Mutating a nanobody against a cyanobacterial plasmid stabilization protein

The starting design was a nanobody (VHH) modelled against a mostly helical face of a plasmid stabilization system protein from Cyanophyceae, possibly a single domain of it. The effects reported here are plausible but untested, since both structures and outcomes are predictions from a structural model.

Target sequence: MTYKVLITPEAELDLEDAYNWYEQQIMGLGSEFIRVVDASFSAIQRNLFACPNIHQQVRKKLIRKFPYGLLYIIDDVRRYRVFGL

Starting nanobody: QVQLVESGGGLVQAGDSLRLSCAASGRTFRIYNLGWFRQAPGKERERVASISPDASSTDYADSVKGRFTISRDNAKRTLYLQMNTLKPEDTAVYYCAAFMVASPGYWGQGTQVTVSS

Numbering runs sequentially along each chain, without an antibody scheme. Target E12 took hydrogen bonds from the nanobody's Q1 backbone, from T28 and Y32 in CDR1, and from Y106 in CDR3. Binder I31 lay against target L15, E16, Y19 and I34, while D54 in CDR2 hydrogen bonded to target S31. In CDR3, M100 rested on target D38 and F41, and the backbones of V101 and A102 bonded to D38. Every mutation below is in the nanobody, and each step was compared with the parent, meaning the best design up to then.

Step 1 combined Y32K, N33L, V101I and A102V, and predicted affinity fell sharply. The model could not place this variant reliably. Lysine replaced the tyrosine bonded to target E12, leucine put a nonpolar group near target D38, and both CDR3 residues whose backbones held D38 became bulkier. Any of these could have unsettled the fit.

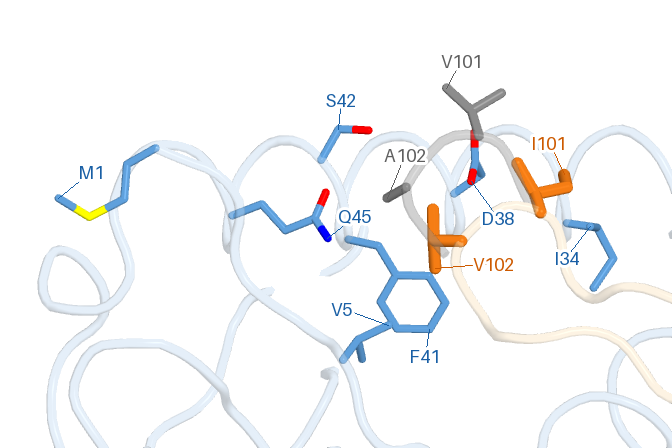
A102V and V101I near target D38, F41 and S42, with old side chains in gray, new ones in orange and target residues in blue. These views use one predicted model apiece and draw its polar contacts as dashes; the discussion ignores those that don't recur across predictions.

With R30S, D54L and Y106L in step 2, predicted affinity decreased, and the binding mode became uncertain. R30 had only grazed target Y19 and N20, but D54 and Y106 had hydrogen bonded to target S31 and E12. A leucine side chain can make neither bond, which may explain the loss.

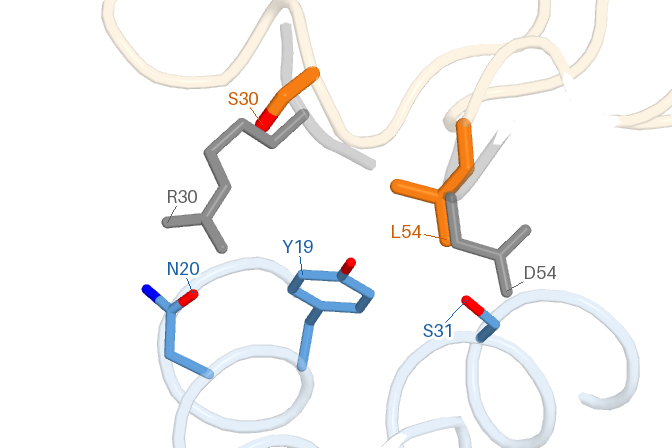
D54L and R30S with target Y19, N20 and S31.

Step 3 tried P104E in CDR3, and predicted affinity held about steady. The proline had hardly reached target K4, whereas glutamate lay against it and formed a salt bridge with target R79. Binder R27 also paired with target E16 and D17. Exposed salt bridges often earn little once the cost of shedding water is paid, which might apply here. The mutation was not kept.

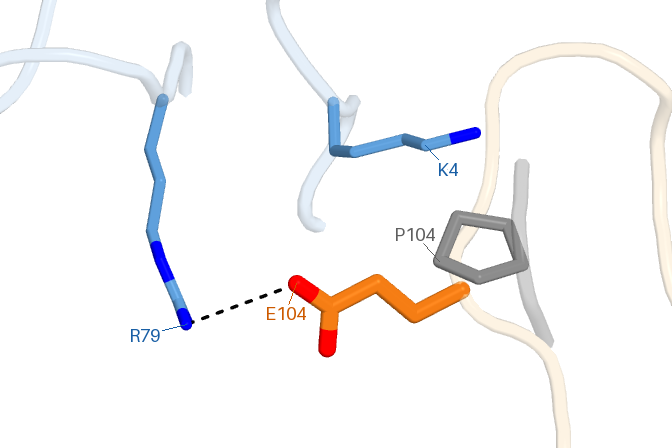
P104E beside target K4 and R79.

Step 4 brought I31T, A102M and Y106A, and predicted affinity fell, with no dependable complex to inspect. Threonine offered less nonpolar surface to target L15, Y19 and I34, methionine needed more room beside target F41 and S42, and alanine removed the hydroxyl bonded to target E12. The starting design remained the parent.

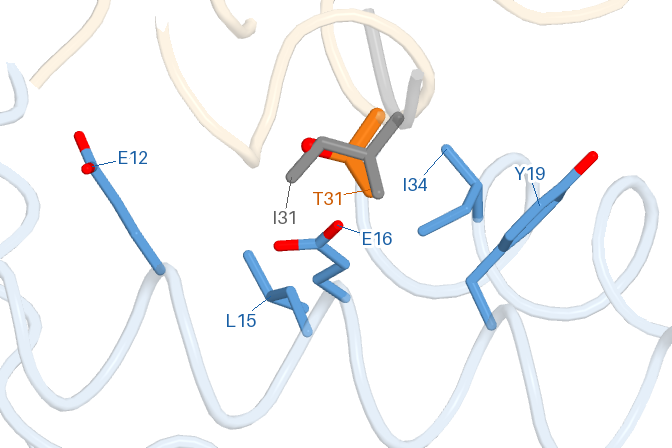
I31T among target E12, L15, E16, Y19 and I34.

In step 5, R30Y, I31L, S57Y and M100F increased predicted affinity. Where arginine had made only glancing contact, Y30 hydrogen bonded to target E16 and lay against target Y19. F100 kept methionine's contacts with target D38 and F41 and also reached I7 and L15. L31 had the same neighbours as the isoleucine, and Y57 found no consistent partner. Binder R27 gained a salt bridge to target E16, while A102 lost touch with F41.

The rings at 30 and 100 plausibly covered the target's nonpolar surface better, although this step could not divide the credit. All four mutations went into the new parent.

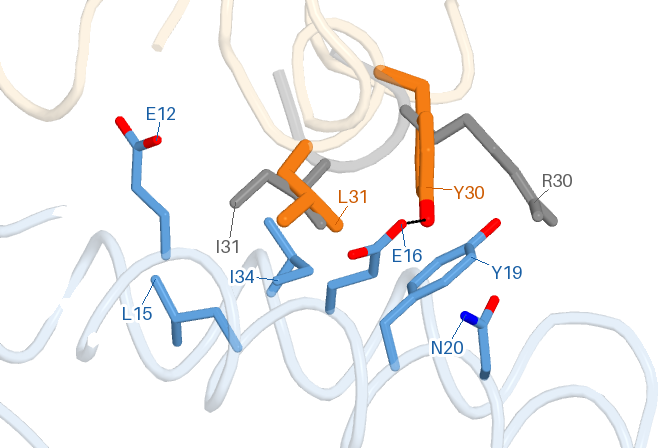
I31L and R30Y with target L15, E16, Y19 and I34.

R27N, alone in step 6, caused a large fall in predicted affinity and left the nanobody without a well-defined position. The CDR1 arginine had lain across target L13 and formed a salt bridge with E16. Asparagine is short and neutral, so the likely cause was the loss of reach, charge or both beside this acidic helix.

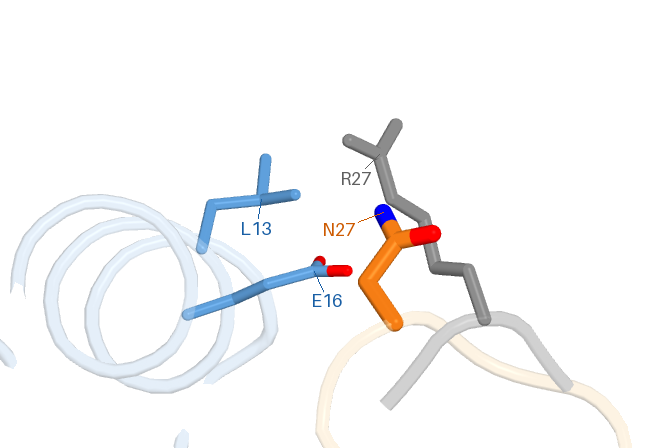
R27N next to target L13 and E16.

After V101Q in step 7, predicted affinity was essentially unchanged. The backbone bond to target D38 survived. Valine had touched target F41 and Q45, whereas glutamine leaned on D38 and binder A102 picked up Q45. This looked like an even exchange, and the parent kept its valine.

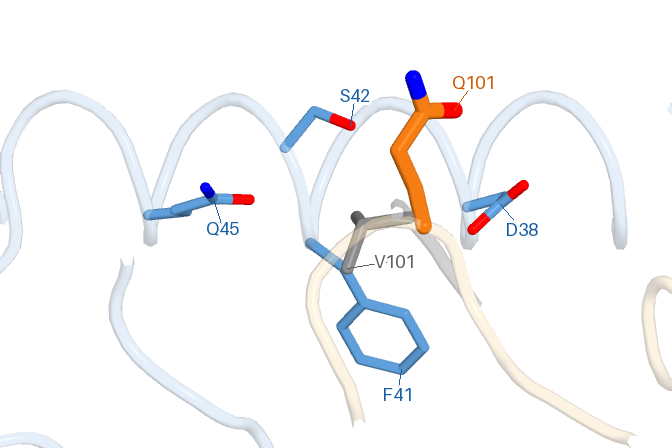
V101Q with target D38, F41, S42 and Q45.

Step 8 introduced R27L, T28P and P53R, and predicted affinity dropped steeply. No trustworthy arrangement emerged. Leucine could not replace the salt bridge to target E16, and proline removed T28's hydrogen bond to target E12 while restricting the CDR1 backbone. In CDR2, arginine placed a charge near the nonpolar target I34.

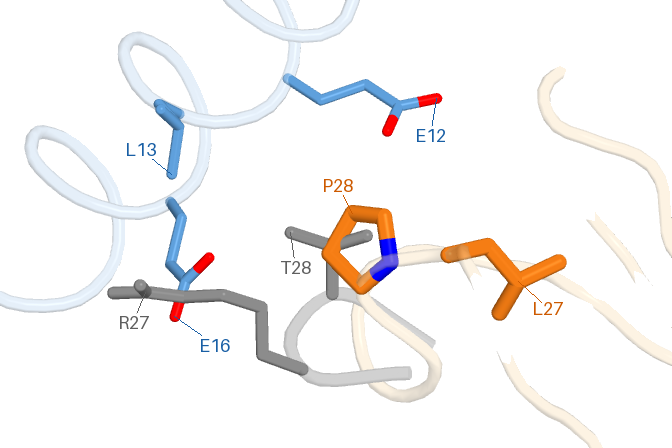
T28P and R27L by target E12, L13 and E16.

R27L, Y30F, Y32L and N33L made up step 9, where predicted affinity decreased greatly and the docking was again unresolved. In the parent, these residues had made polar bonds to the target's acids: R27 and Y30 to E16, Y32 to E12, and N33 to D38. Making them all nonpolar probably left those carboxylates short of partners.

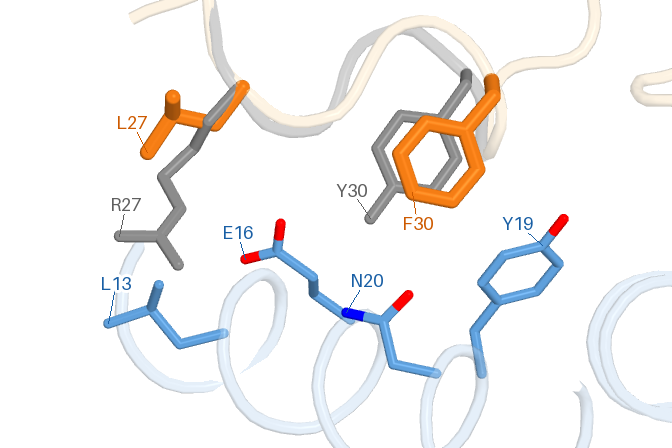
Y30F and R27L, laid onto the parent's pose, with target L13, E16, Y19 and N20.

Step 10 tested Y30L by itself, and predicted affinity fell. The hydrogen bond to target E16 disappeared, and leucine only brushed target Y19, where the ring had sat firmly. A general nonpolar side chain was apparently no substitute for tyrosine's flat ring and hydroxyl.

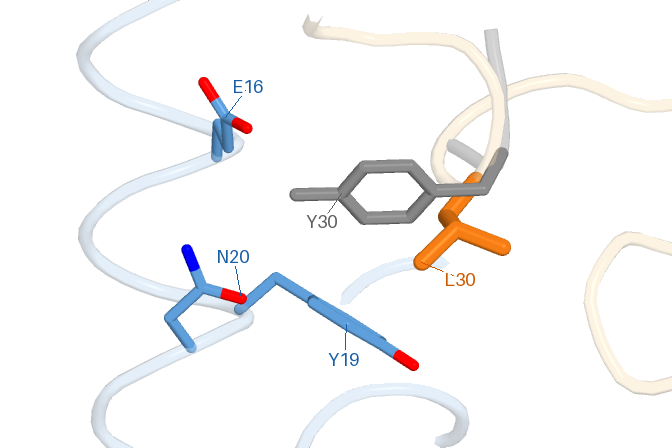
Y30L near target E16, Y19 and N20.

For Y30G in step 11, the decrease in predicted affinity was large, and the model no longer settled on a complex. Glycine left no side chain for target E16 or Y19 and may also have loosened CDR1. The order of tyrosine, then leucine, then glycine suggests that Y30 contributed both bulk and specific chemistry.

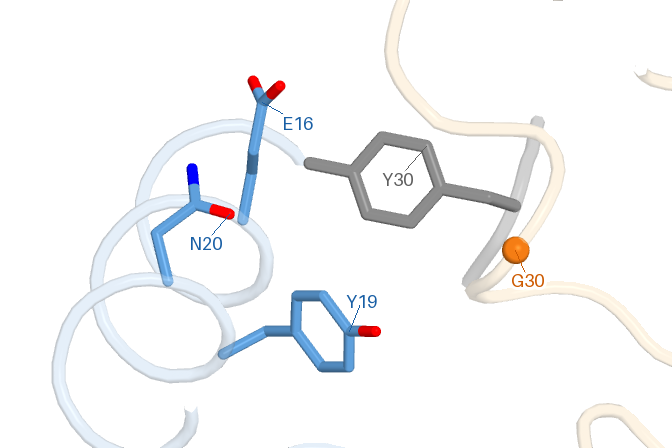
Y30G with target E16, Y19 and N20.

Step 12 made T28H, Y32N and S103D, and predicted affinity fell a long way, with the geometry left in doubt. T28 and Y32 had both bonded to target E12. Histidine and asparagine can donate hydrogen bonds too, but perhaps not from the required distance and angle. S103 had been only marginally in contact with target K4 and V5.

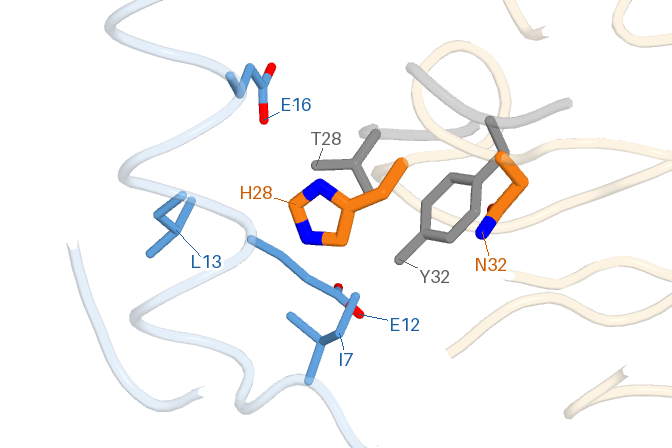
T28H and Y32N around target I7, E12, L13 and E16.

When step 13 put in Y32K, P53W and F100Y, predicted affinity decreased sharply and no credible pose remained. Lysine might seem a natural partner for target E12, but it lacks the rigid ring that had positioned the Y32 hydroxyl. Tryptophan added much bulk near target I34, and Y100 brought a hydroxyl to a site bordered by target I7, L15 and F41. Their separate effects could not be told apart.

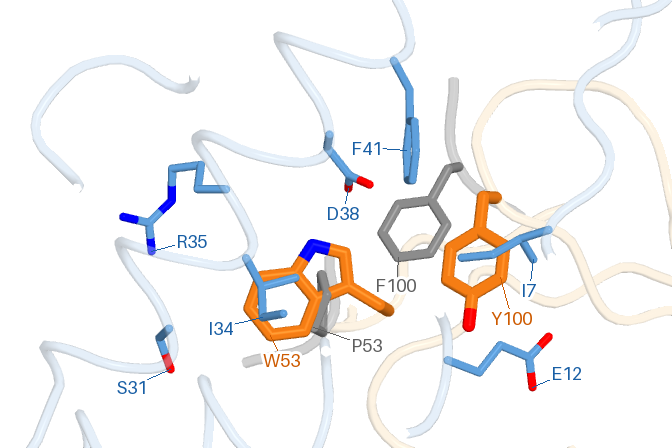
F100Y and P53W with target I7, S31, I34, D38 and F41.

Step 14 joined R27E, L31A and F100Y, giving a steep fall in predicted affinity and no reliable placement. Glutamate at 27 would be expected to repel target E16, which the arginine had attracted. Alanine at 31 probably left a gap against target L15, Y19 and I34, and the extra hydroxyl at 100 may have added to the cost.

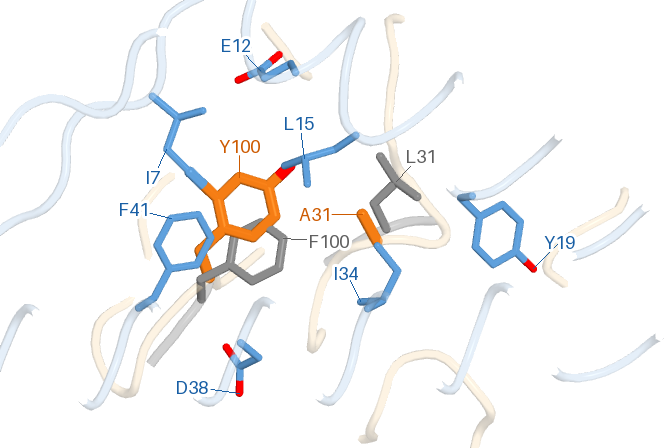
F100Y and L31A among target I7, L15, Y19, I34 and F41.

With Y30F, L31D and D54E in step 15, predicted affinity fell heavily, and the complex was poorly defined. Aspartate at 31 was a likely problem, since it put a negative charge on a nonpolar patch next to target E16. Phenylalanine also gave up Y30's bond to E16, and glutamate lengthened the residue resting on target S31.

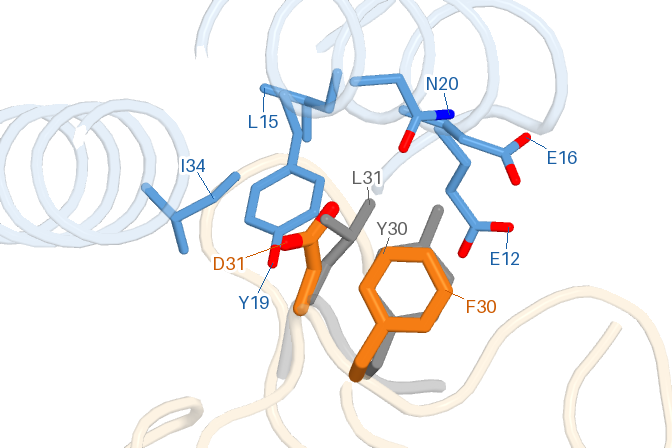
L31D and Y30F, laid onto the parent's pose, with target L15, E16, Y19 and I34.

Step 16 carried Y30W, Y32F, N33K and F100W, and predicted affinity decreased by a wide margin. The model gave no firm orientation. The hydroxyls serving target E16 and E12 were gone, a long lysine replaced the asparagine bonded to target D38, and tryptophan may have overfilled the space between target I7 and F41. Keeping the aromatic positions aromatic was not enough in this combination.

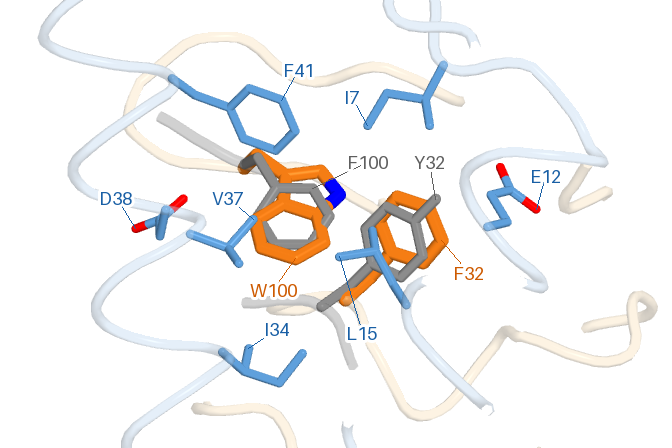
F100W and Y32F with target I7, E12, L15, D38 and F41.

Step 17 was V101E alone, and predicted affinity rose sharply. Glutamate kept the backbone bond to target D38 but lost valine's contacts with F41 and Q45. The gains appeared elsewhere: binder A102 formed a backbone-to-backbone hydrogen bond with target V5, on a strand, and touched F41 again, while R27 settled against target E16.

CDR3 may have found a better seat along that strand. Since the similarly shaped glutamine had made no difference, the charge probably mattered, but E101 showed no salt bridge, and the contacts do not explain why it helped. This variant became the parent.

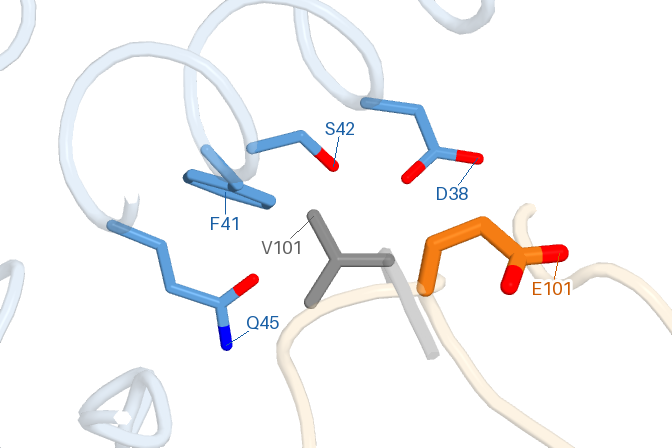
V101E beside target D38, F41, S42 and Q45.

In step 18, L31I, N33A, E101V and S103T produced a large decrease in predicted affinity. I31 touched target E12, L15 and I34 but no longer E16 or Y19. A33 lost the bond to target D38, and V101 traded its backbone bond to D38 for contact with F41. The R27 salt bridge and Y30's side-chain bond to target E16 went too.

There were new contacts, as T103 bonded to the backbone of target V5 and touched I7, and the backbones of binder F29 and Y30 bonded to E16. They evidently did not compensate, and undoing V101E could account for much of the loss.

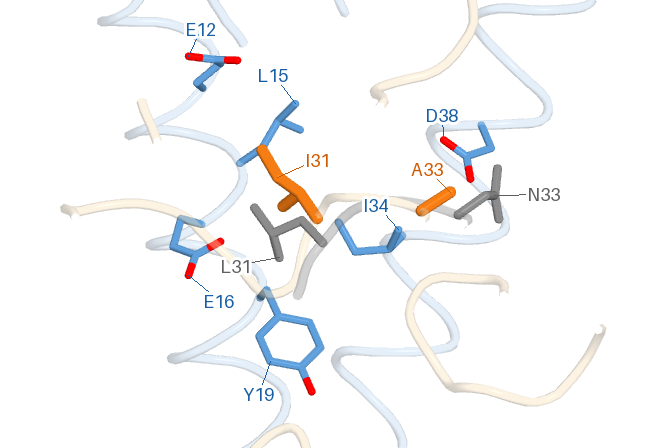
L31I and N33A with target E12, L15, E16, Y19, I34 and D38.

Step 19 applied L34M, P53L and P104E, and predicted affinity increased. L53 rested on target S31 and I34, where proline had scarcely reached I34. Binder Y57 now lay against target R35, and F100 met target I34. Binder position 34 had no consistent target contact before or after, and E104 kept proline's contact with target K4 but not L6. P104E had been neutral on the starting design, so the closer CDR2 fit is a reasonable explanation, though it was not isolated. All three mutations were kept.

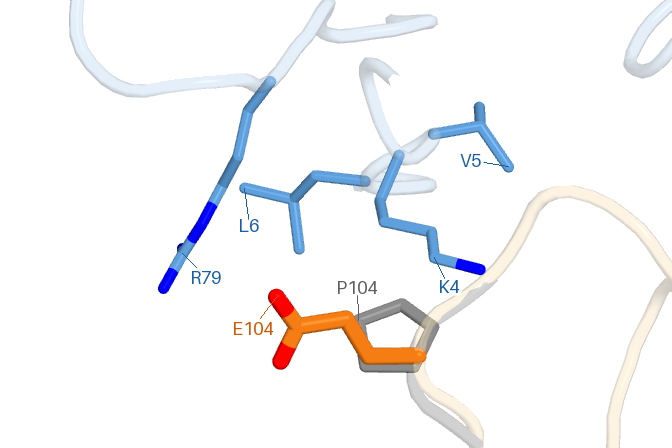
P104E with target K4, V5, L6 and R79.

That variant was the best overall, with a confidently modelled interface and a predicted affinity far above the start. It carried R30Y, I31L, L34M, P53L, S57Y, M100F, V101E and P104E.

Final nanobody: QVQLVESGGGLVQAGDSLRLSCAASGRTFYLYNMGWFRQAPGKERERVASISLDASYTDYADSVKGRFTISRDNAKRTLYLQMNTLKPEDTAVYYCAAFFEASEGYWGQGTQVTVSS

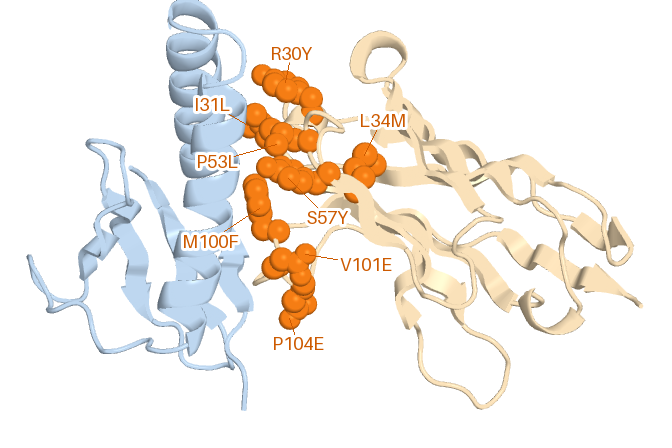
The whole final complex, with the target in pale blue, the nanobody in pale orange and the side chains that differ from the start as orange spheres.

For this target, the predictions favor a nonpolar centre with well-placed polar partners around it. In the final model, binder L31, L53 and F100 together covered target I7, L15, Y19, I34 and F41. Around them, R27 and Y30 held target E16, Y32, Y106 and the Q1 backbone held target E12, N33 bonded to target D38, and D54 formed a salt bridge with target R35. CDR3 used its backbone to bond to target D38 and V5. The clearest preferences, from single mutations, were arginine at 27, tyrosine at 30 and glutamate at 101.

The predictions argue against removing the charge at 27, shrinking the side chain at 30, or stripping the hydrogen bond donors from the target's acids. Small or polar residues at 31, and tyrosine or tryptophan at 100, also look unpromising, though they were tried only alongside other mutations.